Editing an antibody Fv against a ZP domain-containing protein

The target is a ZP domain-containing protein from Didymodactylos carnosus, possibly a single domain of it: MAYLTTILILFFTIWVRSEVSSASSVSCKTGTITFHYNPGLTYSTRRTITFGVHAVFKNCQVGATKEDVTISFPEIILEDSVCGAAQTSNYQAVIKYSSSKKTSGVFLQPHSTSSKIVLSGTIQTGVYVNEKVTLNFNKKTTNKKGSCQSDGGLTQENAQATLTVG

The starting Fv, with VH and VL each numbered sequentially: VH: QVQLVESGGGLVQPGGSLRLSCAASGLTIGDRSMNWVRQAPGKGLEWVSVIKLFGYTYYADSVKGRFTISRHNSKNTLYLEMNSLRPEDTAVYYCARLVSGLKPGLAVWGQGTTVTVSS VL: DIQLTQSPSSLSASVGDRVTITCQASQDVFSYLNWYQQKPGKAPKLLIYDATSLETGVPSRFSASGSGTDFTFTISSLQPEDIATYYCQHTFFGPAWETTFGGGTKVEIK

The predicted pose of the binder on its target:
């Protein structure tokens, strides 16, 4: 009696773990997210700006293959914008898989940790519908164009990013 | 006085090329996404291409690989370079400007320029 | 690939009539739907954005409702200057931010 019950539990546990361990549909370990501002952001002058975001990931694992992945976001008009202001809106994003030419559509919501911003959501349309998307990028940015202290303002900056679907 | 004016349309043989221009006045083309939309004679509207504010470009499948959207900020002009033209590319071509970033609509349109592709 | 089906393809109505046009999306597009008017020989004009919002300067006889897959455009009292073809357009997730127009509805005065 006890051995049969134990054996059934072990087989079920092994079965479930094996299926879960193969779950990721997309894994991108290396990427860059780019933020665009027009006109540029300043610390001192509040501006109505157009805000753009684009991400590029090289050599992602997509199913059984490797391909490049990009994420496009709508350009948004933001009023009363300054450097250092947090963004708390939902983002409509399109994930494009370069080799297959397929896409996924997702609403991404931002969350913050001490060192990273996490954009997450569930795919709504295209490939991988109902799978979870996680896009991470560093709060510390690089490759800045312009400056928050200048009259022209900060117009562009980059961050290191990773992407997971599934 | 916001205005978009298309030019460069005309008659071309199949396999030929044309470059359309869209000159802007009263607005800066580098400040918003710019679109090309076409309408074949007696048909509906068909989106062709977009160049987004920050330079990213996208195309309808029907023109991908044959058409190139670009802009020249110092000339305040949007372009559509059309290669390997086909009879089904015959249409009035409009340039149009996106105004809203969150839920976009094409709020500013040019008057259109006619492209006819026939032998 | 999200398809938009407009109904009817054409209609005739008298001045003062209420006119209703529908647009059905093949998938949920939430509120990412716009309406345009195109008068004969003219460029399209944006009337409605975000499913229900009137663009600046658009007369109040124009209205729109709906979300998800089923959208309705209404002219409460048709005027002679409303002779046009009306198009819906979605801007919801597509390949590379492509937008798609419906097939159009031609509105004529009886």

Every structure and outcome here comes from computation, and no affinity has been measured.

Q: What does VH D31->Y + S33->N do in CDR-H1?

A: The pair is predicted to destabilize the complex sharply relative to the starting design, which remains the incumbent. VH D31 only grazes target N38 and T50, while VH S33 hydrogen-bonds to target E75. The variant has no reliable pose, so its contacts are unknown. Tyrosine may be too bulky, or asparagine may miss the bond that serine makes, but the two effects cannot be separated.

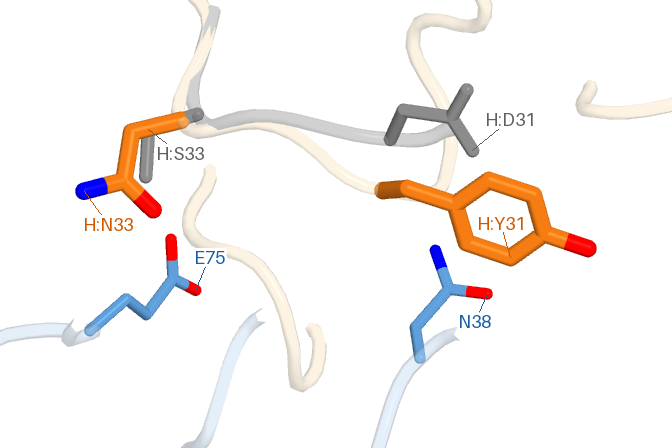
VH D31->Y + S33->N laid onto the earlier pose near target N38 and E75, with old side chains gray, new ones orange and target residues blue. Dashes in these pictures mark polar contacts in a single prediction; some don't hold up in repeat predictions, and the text doesn't count them.

Q: How does VH V99->L + L102->R fare in CDR-H3?

A: Predicted stability is essentially unchanged, and the incumbent stays. VH V99 brushes target I77, whereas leucine makes no lasting contact. At VH 102, arginine gives up leucine's packing on target I76, lies against I77 and forms a salt bridge with E79. The gains may simply offset the losses, since an exposed salt bridge competes with water and is often worth little.

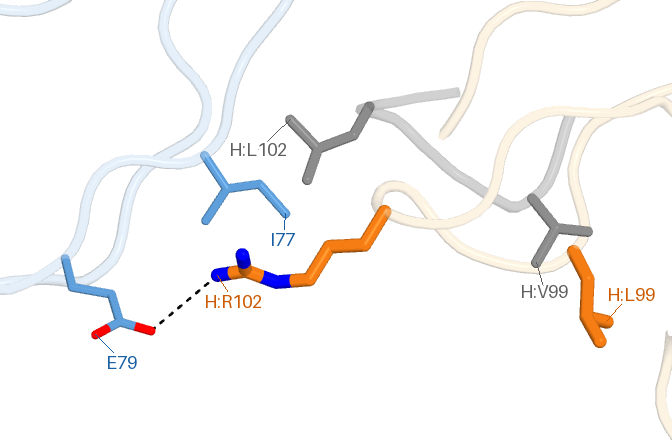
VH V99->L + L102->R beside target I77 and E79, with the old binder laid onto the new pose.

Q: What happens when VL F93->Y adds a hydroxyl in CDR-L3?

A: It is predicted to destabilize the complex severely and is dropped. VL F93 nestles among target Q92, A93, G105, V106, F107, Q124 and T125. With tyrosine, no trustworthy pose emerges. A site this enclosed probably lacks either room or a hydrogen-bond partner for the extra hydroxyl.

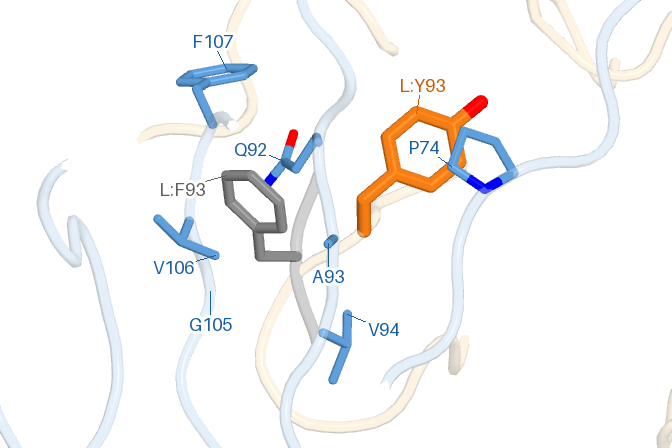
VL F93->Y among target residues including Q92, A93, V94, G105, V106 and F107.

Q: And when VL Y32->F removes a hydroxyl in CDR-L1?

A: A large predicted destabilization follows, so tyrosine stays. VL Y32 rests on target Q92 and F107, and the variant cannot be placed with confidence. Phenylalanine keeps the ring and Y32 shows no hydrogen bond to the target, so the contacts do not explain this result.

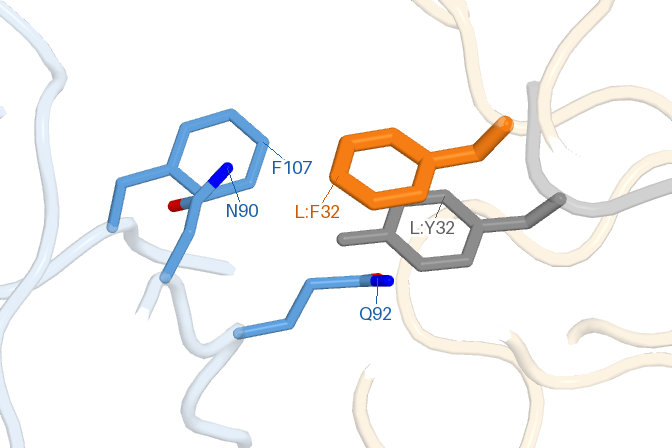
VL Y32->F next to target N90, Q92 and F107.

Q: What comes of VH F54->I in CDR-H2?

A: Isoleucine is predicted to destabilize the complex greatly and is not kept. The ring of VH F54 lies against target H36, Y37, N38, T50, G52 and E75, and its backbone hydrogen-bonds to E75. The variant's pose is uncertain. Glycine leaves an open patch on a strand that a flat ring can cover, and a shorter, beta-branched side chain probably cannot fill it.

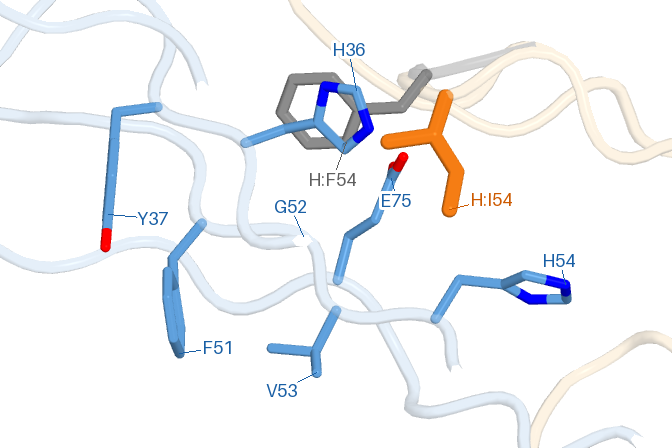
VH F54->I with target residues including H36, Y37, G52 and E75.

Q: What about VH F54->L at the same position?

A: This too is predicted to destabilize the complex heavily, leaving the incumbent in place. Leucine branches farther from the backbone, yet it also yields no dependable pose over the patch around target G52. Together, the two designs suggest that hydrophobicity is not enough and that the ring's size and flatness matter.

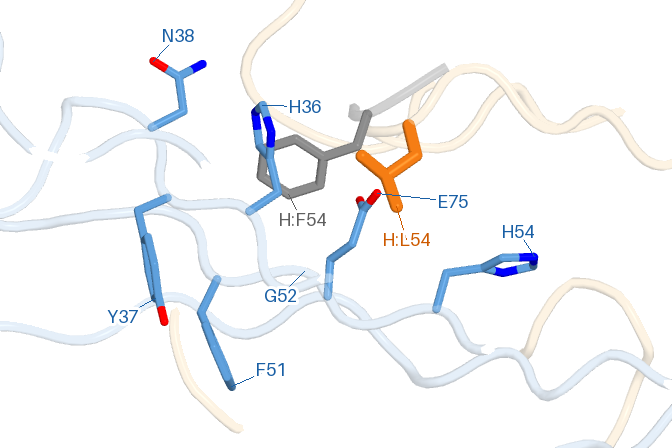
VH F54->L with target residues including H36, N38, G52 and E75.

Q: How does the complex respond to VH Y58->R in CDR-H2?

A: The edit is predicted to destabilize it substantially and is set aside. VH Y58 hydrogen-bonds to target S72, while the arginine design has no credible pose. Arginine can donate hydrogen bonds, but it is flexible and may bring unwelcome positive charge toward target K96, which already sits near VH K64.

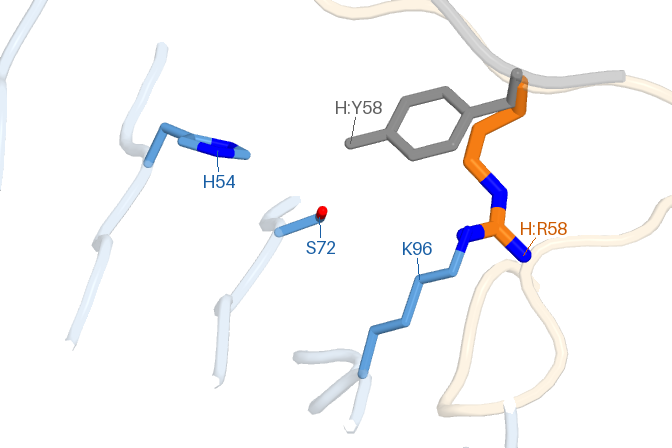
VH Y58->R laid onto the earlier pose near target H54, S72 and K96.

Q: What is the effect of VL W97->V in CDR-L3?

A: Valine is predicted to stabilize the complex, and this design becomes the incumbent. Tryptophan presses on target S72 and V94, whereas valine touches K96. Elsewhere, VH Y58 gains a hydrogen bond to target H54, VL Q27 switches its bond from target T125 to the G126 backbone, and the VL D28 backbone bonds to T125. The VH S33 bond to target E75 and the VL F30 packing on target F107 disappear. Such scattered changes suggest that removing the bulky ring lets the Fv settle differently.

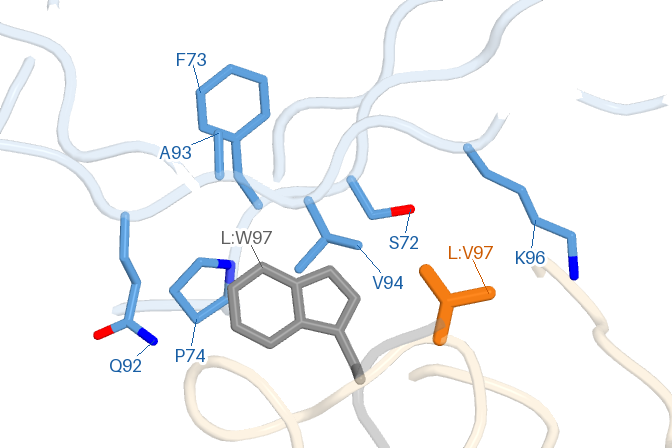
VL W97->V with target residues including S72, V94 and K96.

Q: On this incumbent, what does VH V99->L + L102->N do in CDR-H3?

A: The pair is predicted to stabilize the complex, and both edits carry forward. Neither old residue holds a steady target contact in the incumbent. Afterward, VH L99 still has none, and VH N102 lightly touches target I76 and I77. The contacts lost from VH S33 and VL F30 return, as does the VL Q27 bond to target T125. Meanwhile, VH L53 leaves target E75, and VL D28 and F30 leave T125. The benefit may come through loop shape, but neither edit is tested alone, and the earlier pair containing V99->L had a different background.

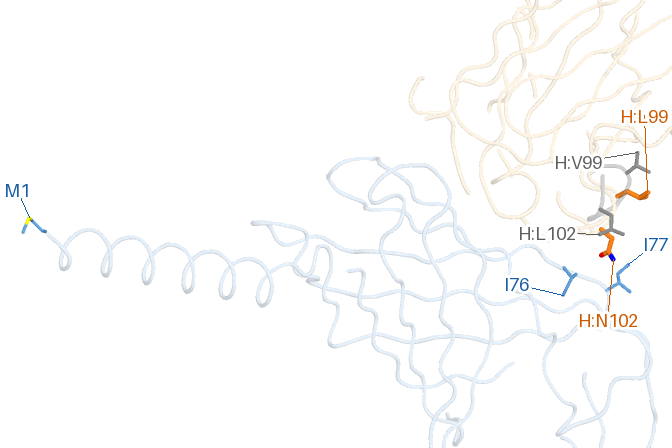
VH V99->L + L102->N near target M1, I76 and I77.

Q: Where does VL A96->P in CDR-L3 lead?

A: It leads to a new incumbent, as proline is predicted to stabilize the complex. Alanine sits against target P74, while proline sits against V94. Its ring offers nonpolar surface to that valine and restricts the backbone, which may help hold the loop in a suitable shape.

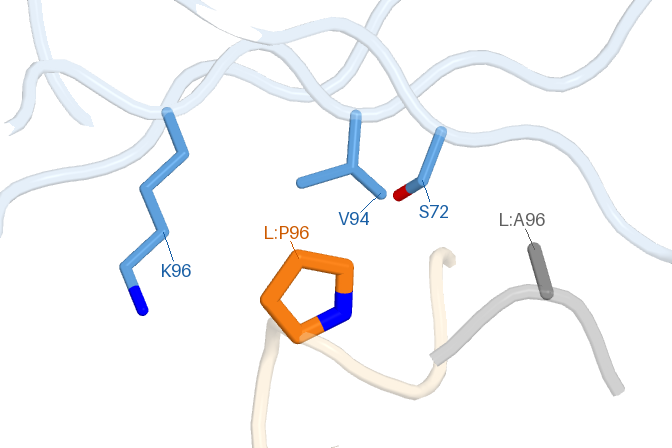
VL A96->P near target S72, V94 and K96, with the old binder laid onto the new pose.

Q: What does VH L53->V change in CDR-H2?

A: The shorter side chain is predicted to stabilize the complex and joins the incumbent. Like leucine, valine packs against target T50 and hydrogen-bonds to E75 through its backbone, but it also packs against E75. Its compact shape plausibly fits more snugly between the two.

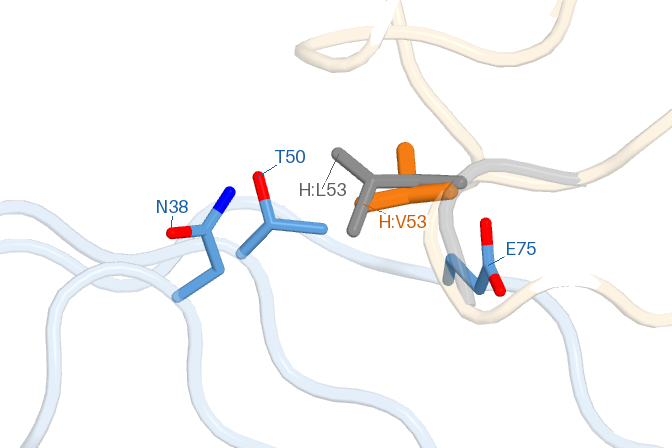
VH L53->V beside target N38, T50 and E75.

Q: How does VL F93->V play out in CDR-L3?

A: It is predicted to destabilize the complex, so phenylalanine stays. By now VL F93 also reaches target V94 and makes a backbone hydrogen bond to Q92, while valine keeps no persistent contact. VL F30 picks up target Q124 and VL F92 picks up target Q92, but VL Q27 and F92 lose T125, and VL V97 loses V94. Valine seems too small for the site, just as tyrosine may be too long or too polar.

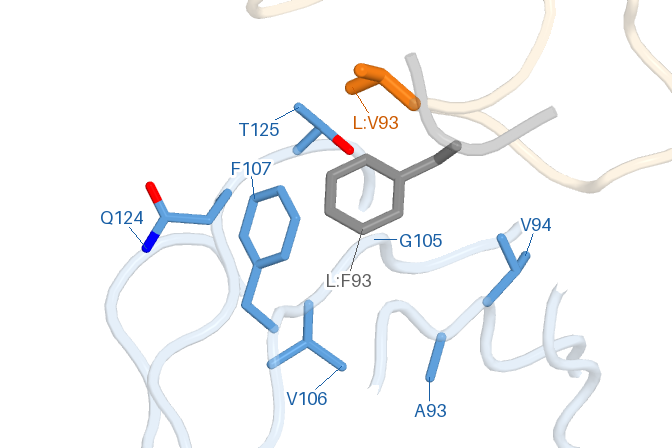
VL F93->V among target residues including A93, V94, F107, Q124 and T125.

Q: What follows from VH Y56->S in CDR-H2?

A: The prediction is a destabilized complex, and the incumbent holds. VH Y56 hydrogen-bonds to target H36 and leans on both H36 and H54. Serine has a hydroxyl but apparently lacks the reach, and it makes no steady contact. The like-charge approach of VH K64 to target K96 also goes away, without rescuing the design.

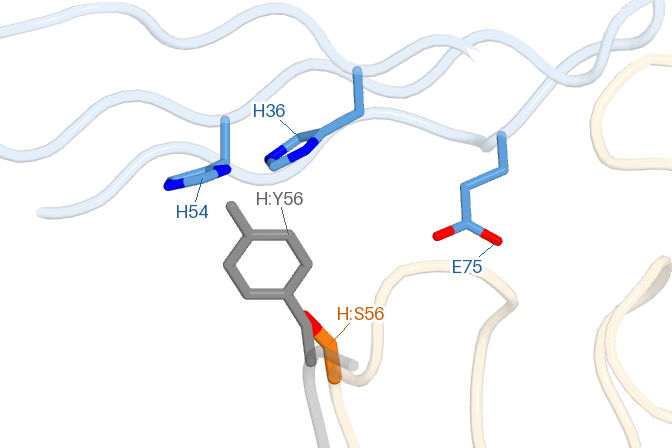
VH Y56->S near target H36, H54 and E75.

Q: What does VH K52->R + F54->R do in CDR-H2?

A: Together they are predicted to destabilize the complex drastically, and neither is kept. VH K52 hydrogen-bonds to the backbone of target F73 and lies along E75, while VH F54 now covers target F51 as well as its earlier partners. The variant has no convincing pose. Losing the ring could be enough, given the isoleucine and leucine results, so the effect of K52->R remains unknown.

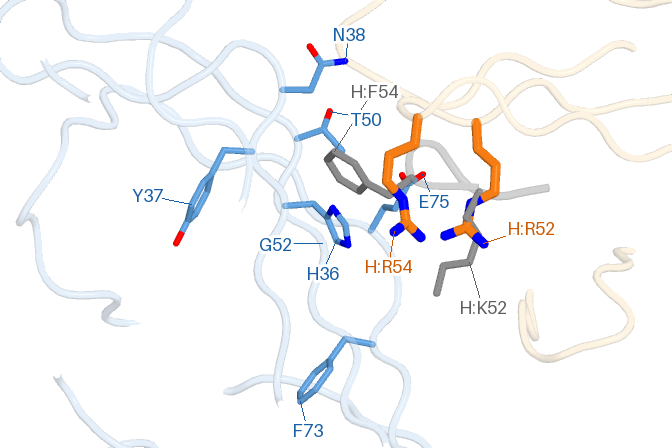
VH K52->R + F54->R with target residues including H36, G52, F73 and E75.

Q: How does VH Y58->L do in CDR-H2?

A: Leucine is predicted to destabilize the complex and is not adopted. The hydrogen bond to target S72 vanishes, with no regular contact replacing it. Since arginine also fares poorly here, the position appears to favor a hydroxyl held out on a rigid ring.

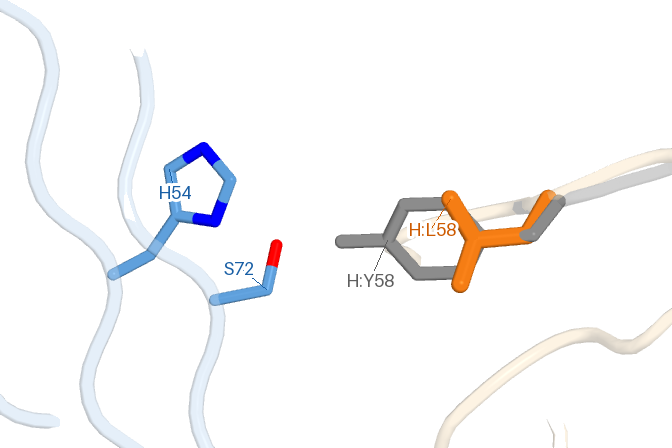
VH Y58->L beside target H54 and S72.

Q: What is the result of VH S100->R in CDR-H3?

A: The edit is predicted to destabilize the complex, and serine stays. VH S100 tucks against target I77, whereas arginine finds no steady partner. The backbone hydrogen bond between VH G101 and target E75 is lost, and VL Y32 and F92 come off target F107. The long, charged side chain may displace the loop and disturb the neighboring VL contacts.

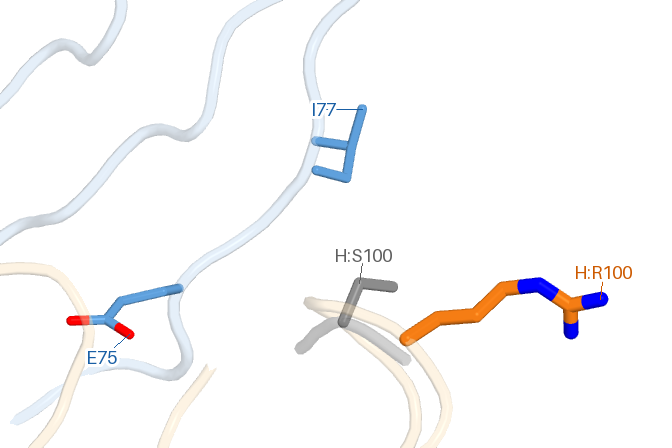
VH S100->R near target E75 and I77.

The best design overall carries VH L53->V + V99->L + L102->N and VL A96->P + W97->V. It has a confidently modelled interface and is predicted to form a far more stable complex than the starting design.

Its sequence is: VH: QVQLVESGGGLVQPGGSLRLSCAASGLTIGDRSMNWVRQAPGKGLEWVSVIKVFGYTYYADSVKGRFTISRHNSKNTLYLEMNSLRPEDTAVYYCARLLSGNKPGLAVWGQGTTVTVSS VL: DIQLTQSPSSLSASVGDRVTITCQASQDVFSYLNWYQQKPGKAPKLLIYDATSLETGVPSRFSASGSGTDFTFTISSLQPEDIATYYCQHTFFGPPVETTFGGGTKVEIK

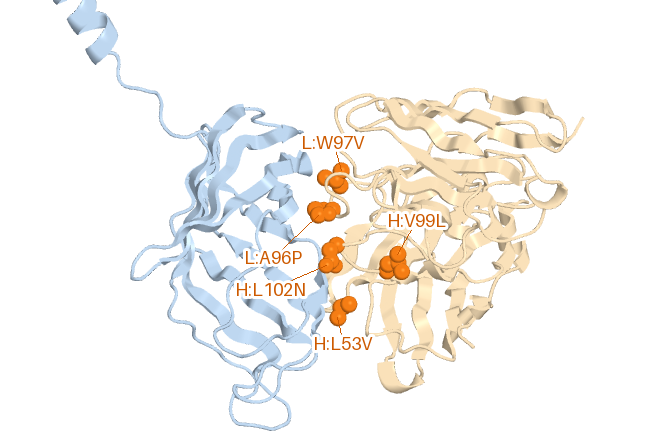
The whole final complex, with the target pale blue, the binder pale orange and side chains that differ from the start as orange spheres.

Against this target, the predictions favor an interface anchored by two phenylalanines: VH F54 over the strands around target G52, and VL F93 between target Q92, F107 and T125. They favor tyrosine at VH 56 and 58 for hydrogen bonds to target H36 and S72, and at VL 32 beside target Q92 and F107. Target E75 is a hub, with VH K52 alongside it and the backbones of VH V53, F54 and G101 bonding to it.

Around those anchors, compact side chains are favored: valine at VH 53, proline and valine at VL 96 and 97 against target V94, and serine at VH 100 against target I77. VH L99 and N102 are supported only as a pair, with N102 ending up against target I76 and bonded to the I77 backbone. The predictions argue against replacing the anchoring aromatics, even by adding or removing a hydroxyl, and against tryptophan at VL 97 or arginine at VH 58 or 100.